Editing an antibody Fv against a SpoVG family protein

We start with an antibody Fv modelled against a strand and a neighbouring helix of its target, a SpoVG family protein from a Candidatus Aminicenantes bacterium. Each effect we discuss is computed from the interface of a predicted structure, so neither structures nor outcomes are measured.

The target: MIHTQTEKPKPKIEIVGIYPEKRRPNAVATFHVYLVDKDIDIRGGVIYRLPSGKYFIQMPQGSGSDEVTGKRICFPTISFTDAEYEREVRREVIRQVLKELETMTFD

The starting design: VH: EVQLVESGGGLVQPGGSLRLSCVASGFNFGDSRTNWVRQAPGKGLEWLSYITSLGPISYYADSVKGRFTISRDNAKNSMYLQMNSLRAEDTAVYYCVRAAKDISDGIIDFLLDSWGQGTLVTVSS VL: DIVMTQSPLSLPVTPGEPASISCRSSQSLLIFGENLLDWYLQKPGQSPQLLIYLASKRFSGVPDRFSGSGSGTDFTLKISRVEAEDVGVYYCMQSSDLRTFGQGTRLEIK

Backbone model:
């Protein structure tokens, strides 16, 4: 028996768009990314830059109405059951957009 | 070996101008943010400014905003601090500081990990 | 503006004994679950060097006798057993709103 072992695939992503965002404190952009390895389209993530220059990534949240109560509820639009995979997705998004973010202004 | 070498310090009268230079070697300068930090004689550290790796974005401490301008020339592995309208309070050793990227879960940090030896600026009548 | 206050300002220690330095900020440094507080050491005649970042993470090459703790507004740097090479001035620095250093703590050997 020939045993072939390959490394677990890393997330493969494609940046579809990065859009300036000026309505939220410390927000610099929203992002739209396609997870090639999963065939998943992620929209509405937010990138924050503090005055110190540090960046934080917030995954998108959606809202809807509860069919029974009619109340507005908020929820993640994407949930990752594998925390390590989510961490790698966040790192890859940052890695691919960082040089473009370095040219964006807060104002 | 990472090296940052400041130059251009000296004696200057109040209201004068001075331009500091920092030459970097031993790392990819174009991929790093750089900072200026100063230390008045016998006193603590004061952060002054940073500039992003490609140069269009810079920030300043209130104490120097409007008087100091940070810039960089990546082709020469160099960063600069143009200091105008100098005051006696600007007397200090000025350090050039690399900010190394540290990427972790959901944060990109910029760590002040490598410091030059400093150049002395004295503002006196 | 965020004010950073260190105590004590002077800390004489006997070699081999522990040391503890406090840093307090005028505002919480806890942002998105991370404490934006770093520690530096400036040895005599040298430029500052990074010791601890994000309150508790040791920078590469820093001995494990150095540890950082705390959250929000109160932070502590500990040295489990002080060595002669640890003499110098220790600074905390906040990095949530630009960057501001504390006034420094001078550690000296008795």
């Amino acid at each position: 028996m020939i045993h072939t072992q390959t490394e677990k695939p890393k997330p493969k992503i494609e940046i579809v768009g990065i859009y300036p965002e000026k309505r939220r404190p410390n927000a610099v952009a929203t992002f739209h990314v396609y997870l090639v390895d999963k065939d998943i389209d992620i929209r509405g993530g937010v990138i924050y830059r503090l005055p110190s220059g540090k960046y934080f990534i917030q995954m998108p949240q959606g809202s809807g109405s509860d069919e029974v109560t009619g109340k507005r509820i908020c929820f993640p639009t994407i949930s990752f059951t594998d925390a390590e995979y989510e961490r790698e997705v966040r790192r890859e998004v940052i890695r691919q957009v960082l040089k473009e973010l370095e040219t964006m202004t807060f104002d | 070996e990472v090296q940052l070498v400041e130059s251009g310090g000296g004696l200057v009268q109040p209201g004068g101008s001075l331009r500091l230079s920092c030459v970097a070697s031993g790392f990819n300068f174009g991929d790093s943010r750089t900072n200026w930090v100063r230390q008045a004689p016998g006193k603590g550290l004061e952060w002054l400014s940073y500039i992003t790796s490609l140069g269009p974005i810079s920030y300043y401490a209130d104490s120097v905003k409007g008087r100091f301008t940070i810039s960089r020339d990546n082709a020469k592995n160099s960063m600069y601090l143009q200091m105008n309208s100098l005051r006696a309070e600007d007397t200090a050793v000025y350090y050039c500081v690399r900010a190394a990227k540290d990427i972790s879960d959901g944060i990109i940090d910029f760590l002040l990990d490598s410091w030059g030896q400093g150049t002395l600026v004295t503002v006196s009548s | 503006d965020i004010v950073m206050t260190q105590s004590p300002l002077s800390l004489p220690v006997t070699p081999g004994e522990p040391a503890s330095i406090s840093c307090r900020s005028s505002q919480s440094l806890l942002i998105f679950g991370e404490n934006l507080l770093d520690w530096y050491l400036q040895k005599p005649g040298q430029s500052p060097q990074l010791l601890i970042y994000l309150a508790s993470k040791r920078f590469s090459g820093v001995p494990d006798r150095f540890s950082g703790s705390g959250s929000g507004t109160d932070f502590t740097l500990k040295i489990s057993r002080v060595e002669a090479e640890d003499v110098g001035v220790y600074y905390c620095m906040q990095s949530s709103d630009l960057r501001t250093f504390g006034q420094g703590t001078r550690l000296e050997i008795k």

Numbering runs sequentially along each chain, without an antibody numbering scheme. Residues marked heavy or light belong to the antibody, and all others to the target.

The heavy CDR3 loop lies along the target strand, with backbone hydrogen bonds from heavy Gly106 to Ile57 and from heavy Ile108 to Tyr55. It also reaches Ile94 and Leu98 on the helix, where heavy Arg33 forms a salt bridge with Glu102. The light chain gathers around target Phe56 and the turn at Pro51 and Ser52, and both chains meet target Lys54.

1. We begin with light Ser95Leu, in CDR3, where the serine hydrogen bonds to target Lys54 and, through its backbone, to Ser52. Computed binding goes down, and we keep the starting design. The candidate cannot be placed reliably on the target, so we have no new contacts to inspect. A plausible reading is that leucine brings too much bulk and no hydroxyl to a polar spot.

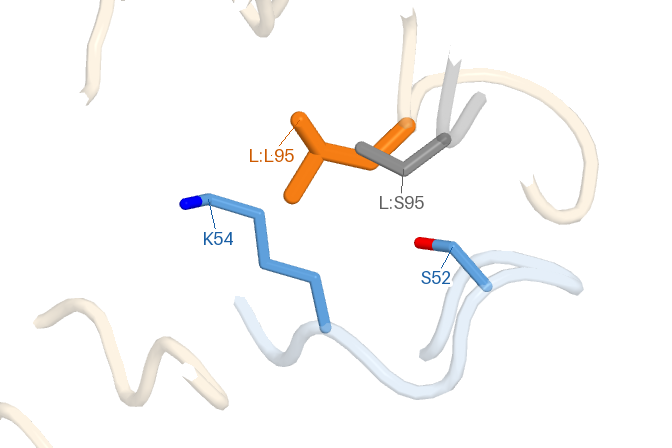
Light Ser95Leu beside target Ser52 and Lys54, with the old side chain gray, the new one orange and target residues blue. Here and below, any dashes link polar atoms that lie close in one sampled model; a bond that most other predictions lack is treated as absent in the text.

2. This candidate combines heavy Ile57Val/Ile103Val with light Leu54Val. Heavy Ile103 rests on target Ile94, while heavy Ile57 only grazes Arg49 and the stretch from Leu101 to Thr105, and light Leu54 brushes Lys54. The set is predicted to be neutral and is not kept. Heavy Val103 still meets Ile94 and adds a backbone hydrogen bond to Arg91, and heavy Arg33 gains a hydrogen bond to Tyr55. The other two valines touch little or nothing, which suggests that the faint contacts lost there matter little.

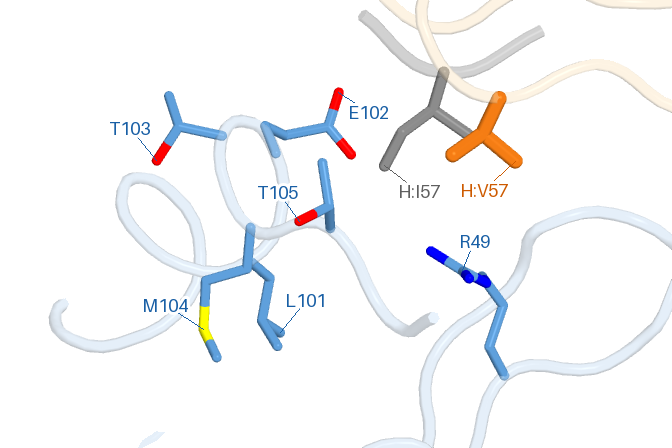
Heavy Ile57Val with target Arg49 and the stretch from Leu101 to Thr105.

3. Now take heavy Asp105Phe with light Leu36Phe/Asp97Ser. Heavy Asp105 forms salt bridges with Arg87 and Arg91 on the target helix, light Leu36 lies against Lys54 and Phe56, and light Asp97 skims Pro51. Together these edits are expected to hurt, and we leave them behind. No dependable arrangement of the complex emerges. Removing a negative charge beside the arginines could be responsible, as could crowding at light position 36, but we cannot separate them.

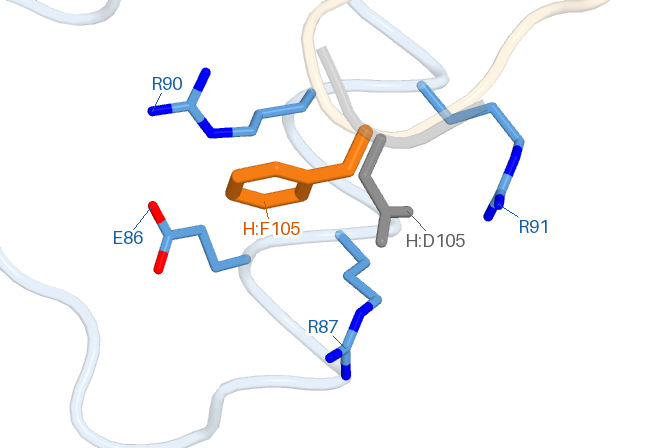
Heavy Asp105Phe with target Glu86, Arg87, Arg90 and Arg91.

4. Light Asp97Met changes only the aspartate at the fringe of target Pro51. Computed binding stays about level, so the best design so far stands. The methionine finds no lasting contact, and we can infer that this position contributes little with either side chain.

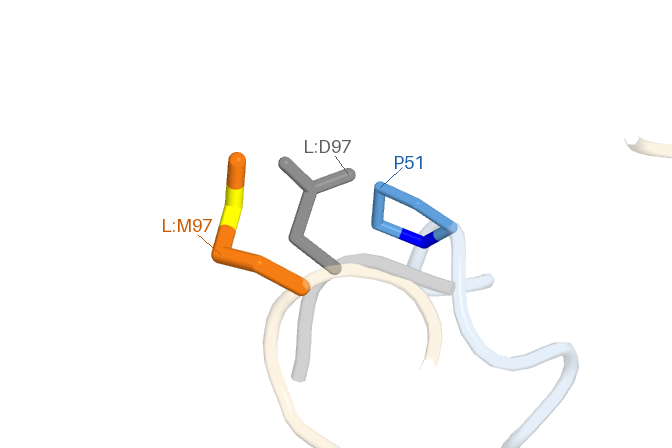
Light Asp97Met near target Pro51.

5. Next we combine heavy Asp109Gly with light Leu36Val/Ser95Phe. All three original residues touch target Lys54: heavy Asp109 through a salt bridge, light Leu36 through packing and light Ser95 through a hydrogen bond. The combination is predicted to be deleterious and is dropped. Its placement on the target is too uncertain to read contacts from. Disturbing so much around the lysine is a likely cause, though no single edit can take the blame.

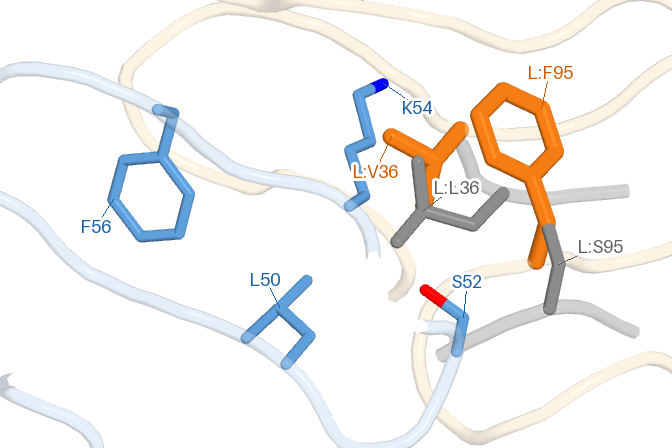
Light Leu36Val/Ser95Phe with target Leu50, Ser52, Lys54 and Phe56.

6. Heavy Asp31Glu lengthens a CDR1 residue that has no stable contact with the target. We see essentially no change in computed binding, and the aspartate stays. Glutamate makes no stable contact either, so carrying the same charge one carbon farther apparently offers nothing.

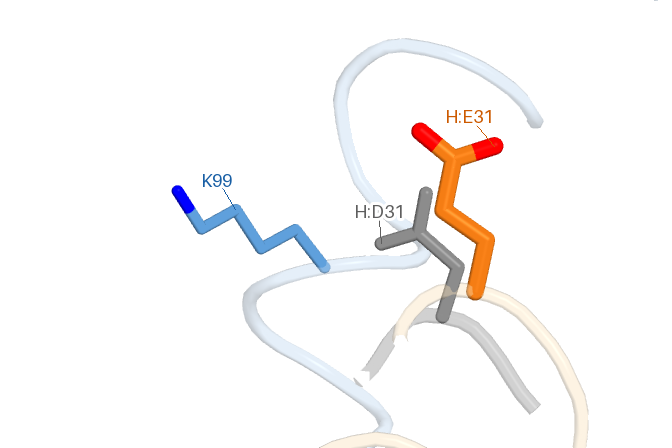
Heavy Asp31Glu shown with target Lys99.

7. Here we have heavy Ile108Leu/Phe110Leu with light Phe32Asn. Heavy Ile108 sits against target Tyr55, Ile94 and Leu98, heavy Phe110 covers Gly53 through Tyr55, and light Phe32 touches Tyr48 and Phe56. The predicted effect is neutral, and none of the edits is carried forward. Heavy Leu108 loses Ile94, heavy Leu110 loses Tyr55, light Asn32 loses Tyr48, and light Leu36 comes away from Phe56. In return, light Asn32 hydrogen bonds to the backbone of Ile57, heavy Lys101 forms a salt bridge with Glu102, and heavy Ile103 reaches Arg95. These gains may offset the lost packing.

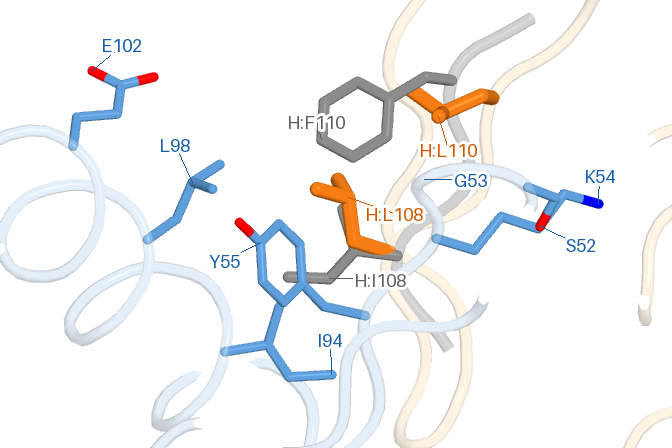
Heavy Ile108Leu/Phe110Leu with target Gly53, Lys54, Tyr55, Ile94 and Leu98.

8. Heavy Ser53Thr adds a methyl group to a CDR2 serine in glancing contact with target Glu102. It is expected neither to help nor to hurt, and we retain the serine. Threonine touches Glu102 just as lightly, probably too far out on the rim to matter.

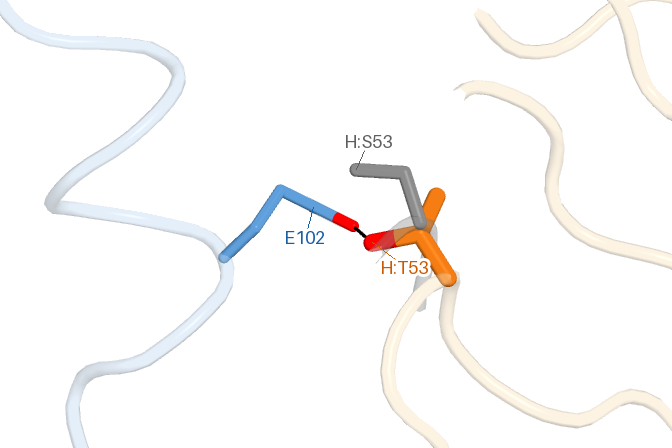
Heavy Ser53Thr near target Glu102.

9. With heavy Ile103Leu, we move the branch of a side chain that leans on target Ile94. Computed binding holds roughly steady, and the edit is set aside. Leucine shifts to Arg91, packing there and making a backbone hydrogen bond, while heavy Leu54 picks up Lys99 and heavy Ile57 picks up Glu102. The added contacts bring no predicted gain. Isoleucine, valine and leucine all seem acceptable here.

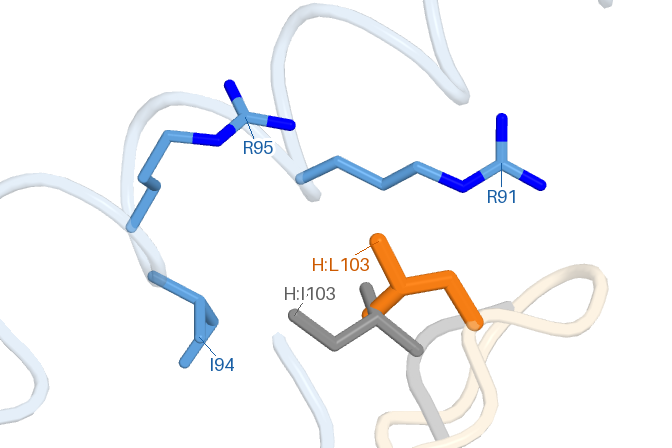
Heavy Ile103Leu with target Arg91, Ile94 and Arg95.

10. Light Ser96Phe puts a ring where serine only brushes target Leu50, Pro51 and Ser52. This candidate is predicted to be neutral, so the best design so far is still our starting one. Phenylalanine makes the same faint contacts. Unlike its neighbour at light position 95, this site appears to have room for bulk, though little for it to grip.

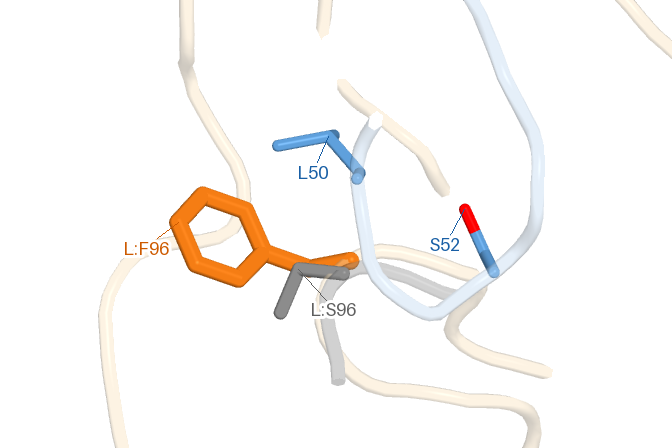
Light Ser96Phe near target Leu50 and Ser52.

11. Heavy Ile108Val trims one carbon from the residue that pairs with the backbone of target Tyr55 and nestles among Tyr55, Ile94 and Leu98. Computed binding goes up, and this becomes the best design so far. Valine keeps the same partners, so the contacts alone do not explain the gain. Perhaps it fits more easily while preserving the beta branching that suits an extended backbone.

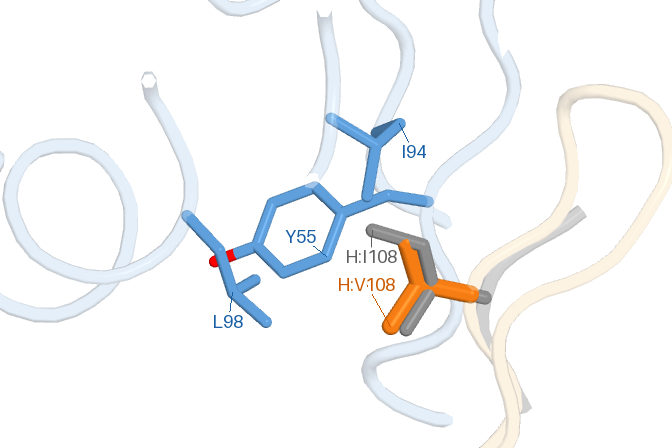
Heavy Ile108Val among target Tyr55, Ile94 and Leu98.

12. On that background we try heavy Gly106Tyr with light Phe32Met/Glu34Lys. Heavy Gly106 pairs with the backbone of target Ile57, both light residues touch Phe56, and light Phe32 also meets Tyr48. The set is predicted to be beneficial, and we carry all three edits forward. Heavy Tyr106 preserves the backbone bond and adds packing against Phe56. Light Met32 keeps both partners and reaches Gln58, while light Lys34 stays on Phe56. Elsewhere, heavy Asp105 trades its salt bridge with Arg87 for one with Arg90, heavy Tyr50 loses a hydrogen bond to Pro51, and heavy Ile103 loses contact with Arg91. Fuller burial of target Phe56 is a reasonable explanation, but the credit belongs to the group.

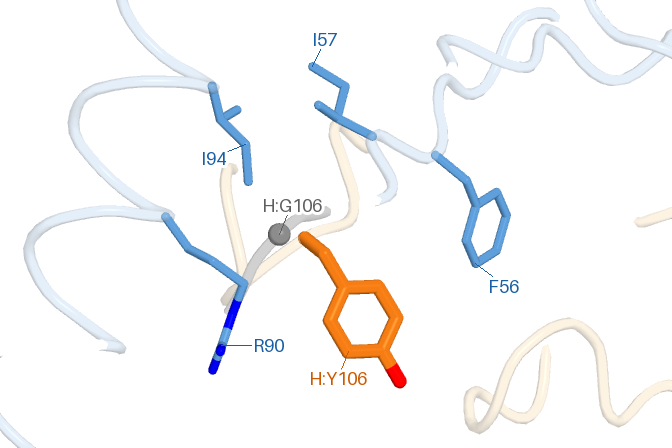
Heavy Gly106Tyr with target Phe56, Ile57, Arg90 and Ile94.

13. Heavy Phe110Leu now comes alone, replacing the ring that lies across target Gly53, Lys54 and Tyr55. Against the best design so far, computed binding goes down, and phenylalanine stays. Leucine again fails to reach Tyr55. Heavy Asp105 also loses its salt bridge with Arg90 and light Leu36 leaves Lys54, although heavy Tyr50 regains its bond to Pro51. The ring's reach probably matters, and the different surrounding residues in candidate 7 may have masked its loss.

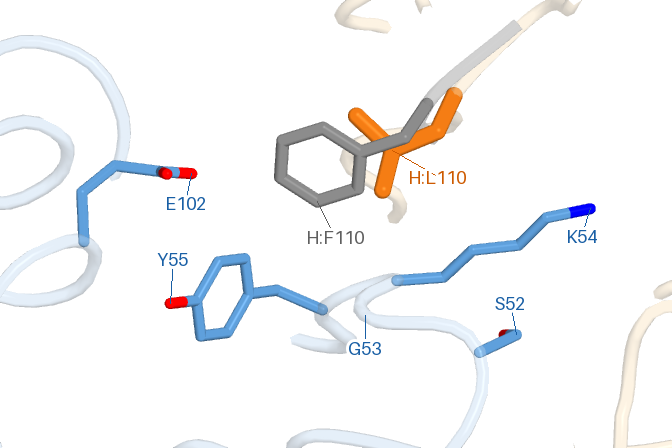
Heavy Phe110Leu with target Ser52 through Tyr55 and Glu102.

14. Heavy Ile107Leu reshapes a side chain that rests against target Phe56. The edit is expected to help, and we keep it. Leucine holds on to Phe56 and also packs against Lys54. Alternate residues of a strand point the same way, and branching farther from the backbone may let leucine span this pair.

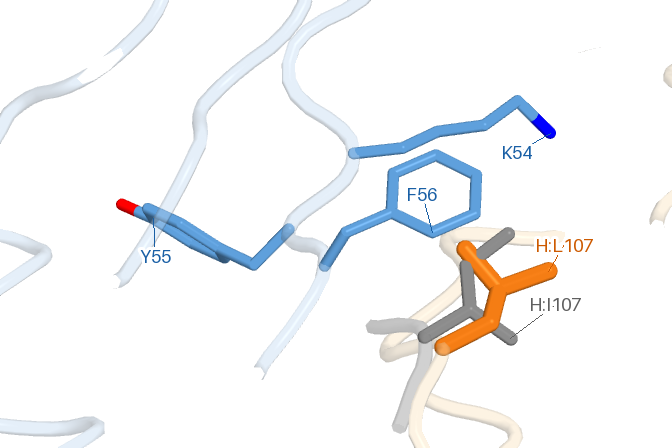
Heavy Ile107Leu beside target Lys54, Tyr55 and Phe56.

The best design overall carries heavy Gly106Tyr/Ile107Leu/Ile108Val and light Phe32Met/Glu34Lys. Its predicted binding is far better than that of the starting design, and its interface is modelled with confidence.

Its sequence: VH: EVQLVESGGGLVQPGGSLRLSCVASGFNFGDSRTNWVRQAPGKGLEWLSYITSLGPISYYADSVKGRFTISRDNAKNSMYLQMNSLRAEDTAVYYCVRAAKDISDYLVDFLLDSWGQGTLVTVSS VL: DIVMTQSPLSLPVTPGEPASISCRSSQSLLIMGKNLLDWYLQKPGQSPQLLIYLASKRFSGVPDRFSGSGSGTDFTLKISRVEAEDVGVYYCMQSSDLRTFGQGTRLEIK

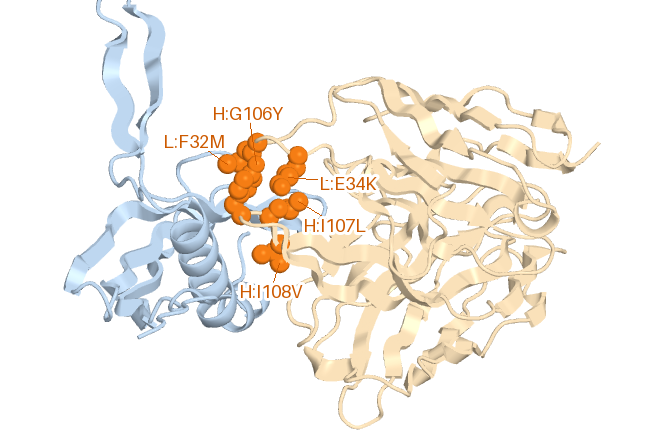
The whole final complex, with the target pale blue, the antibody pale orange and the side chains that differ from the start as orange spheres.

So what does this target want? The predictions favor a heavy CDR3 that pairs with the backbone of target Tyr55 and Ile57 and carries closely fitted hydrophobic side chains: leucine at heavy 107 across Lys54 and Phe56, a compact valine at heavy 108 between strand and helix, and phenylalanine at heavy 110 reaching Tyr55. They also favor surrounding target Phe56, here with heavy Tyr106, light Met32 and light Lys34 taken as a set.

Around that core, the favored design keeps heavy Asp109 and the small, polar light Ser95 at target Lys54, heavy Asp105 by the helix arginines, and heavy Arg33 at Glu102. Edits on the rim, at heavy 31 and 53 or light 96 and 97, offer little predicted gain. The predictions argue against bulk at light 95, against trading the ring at heavy 110 for leucine alone and, less certainly because those edits came in groups, against removing the acidic side chains at heavy 105 and 109.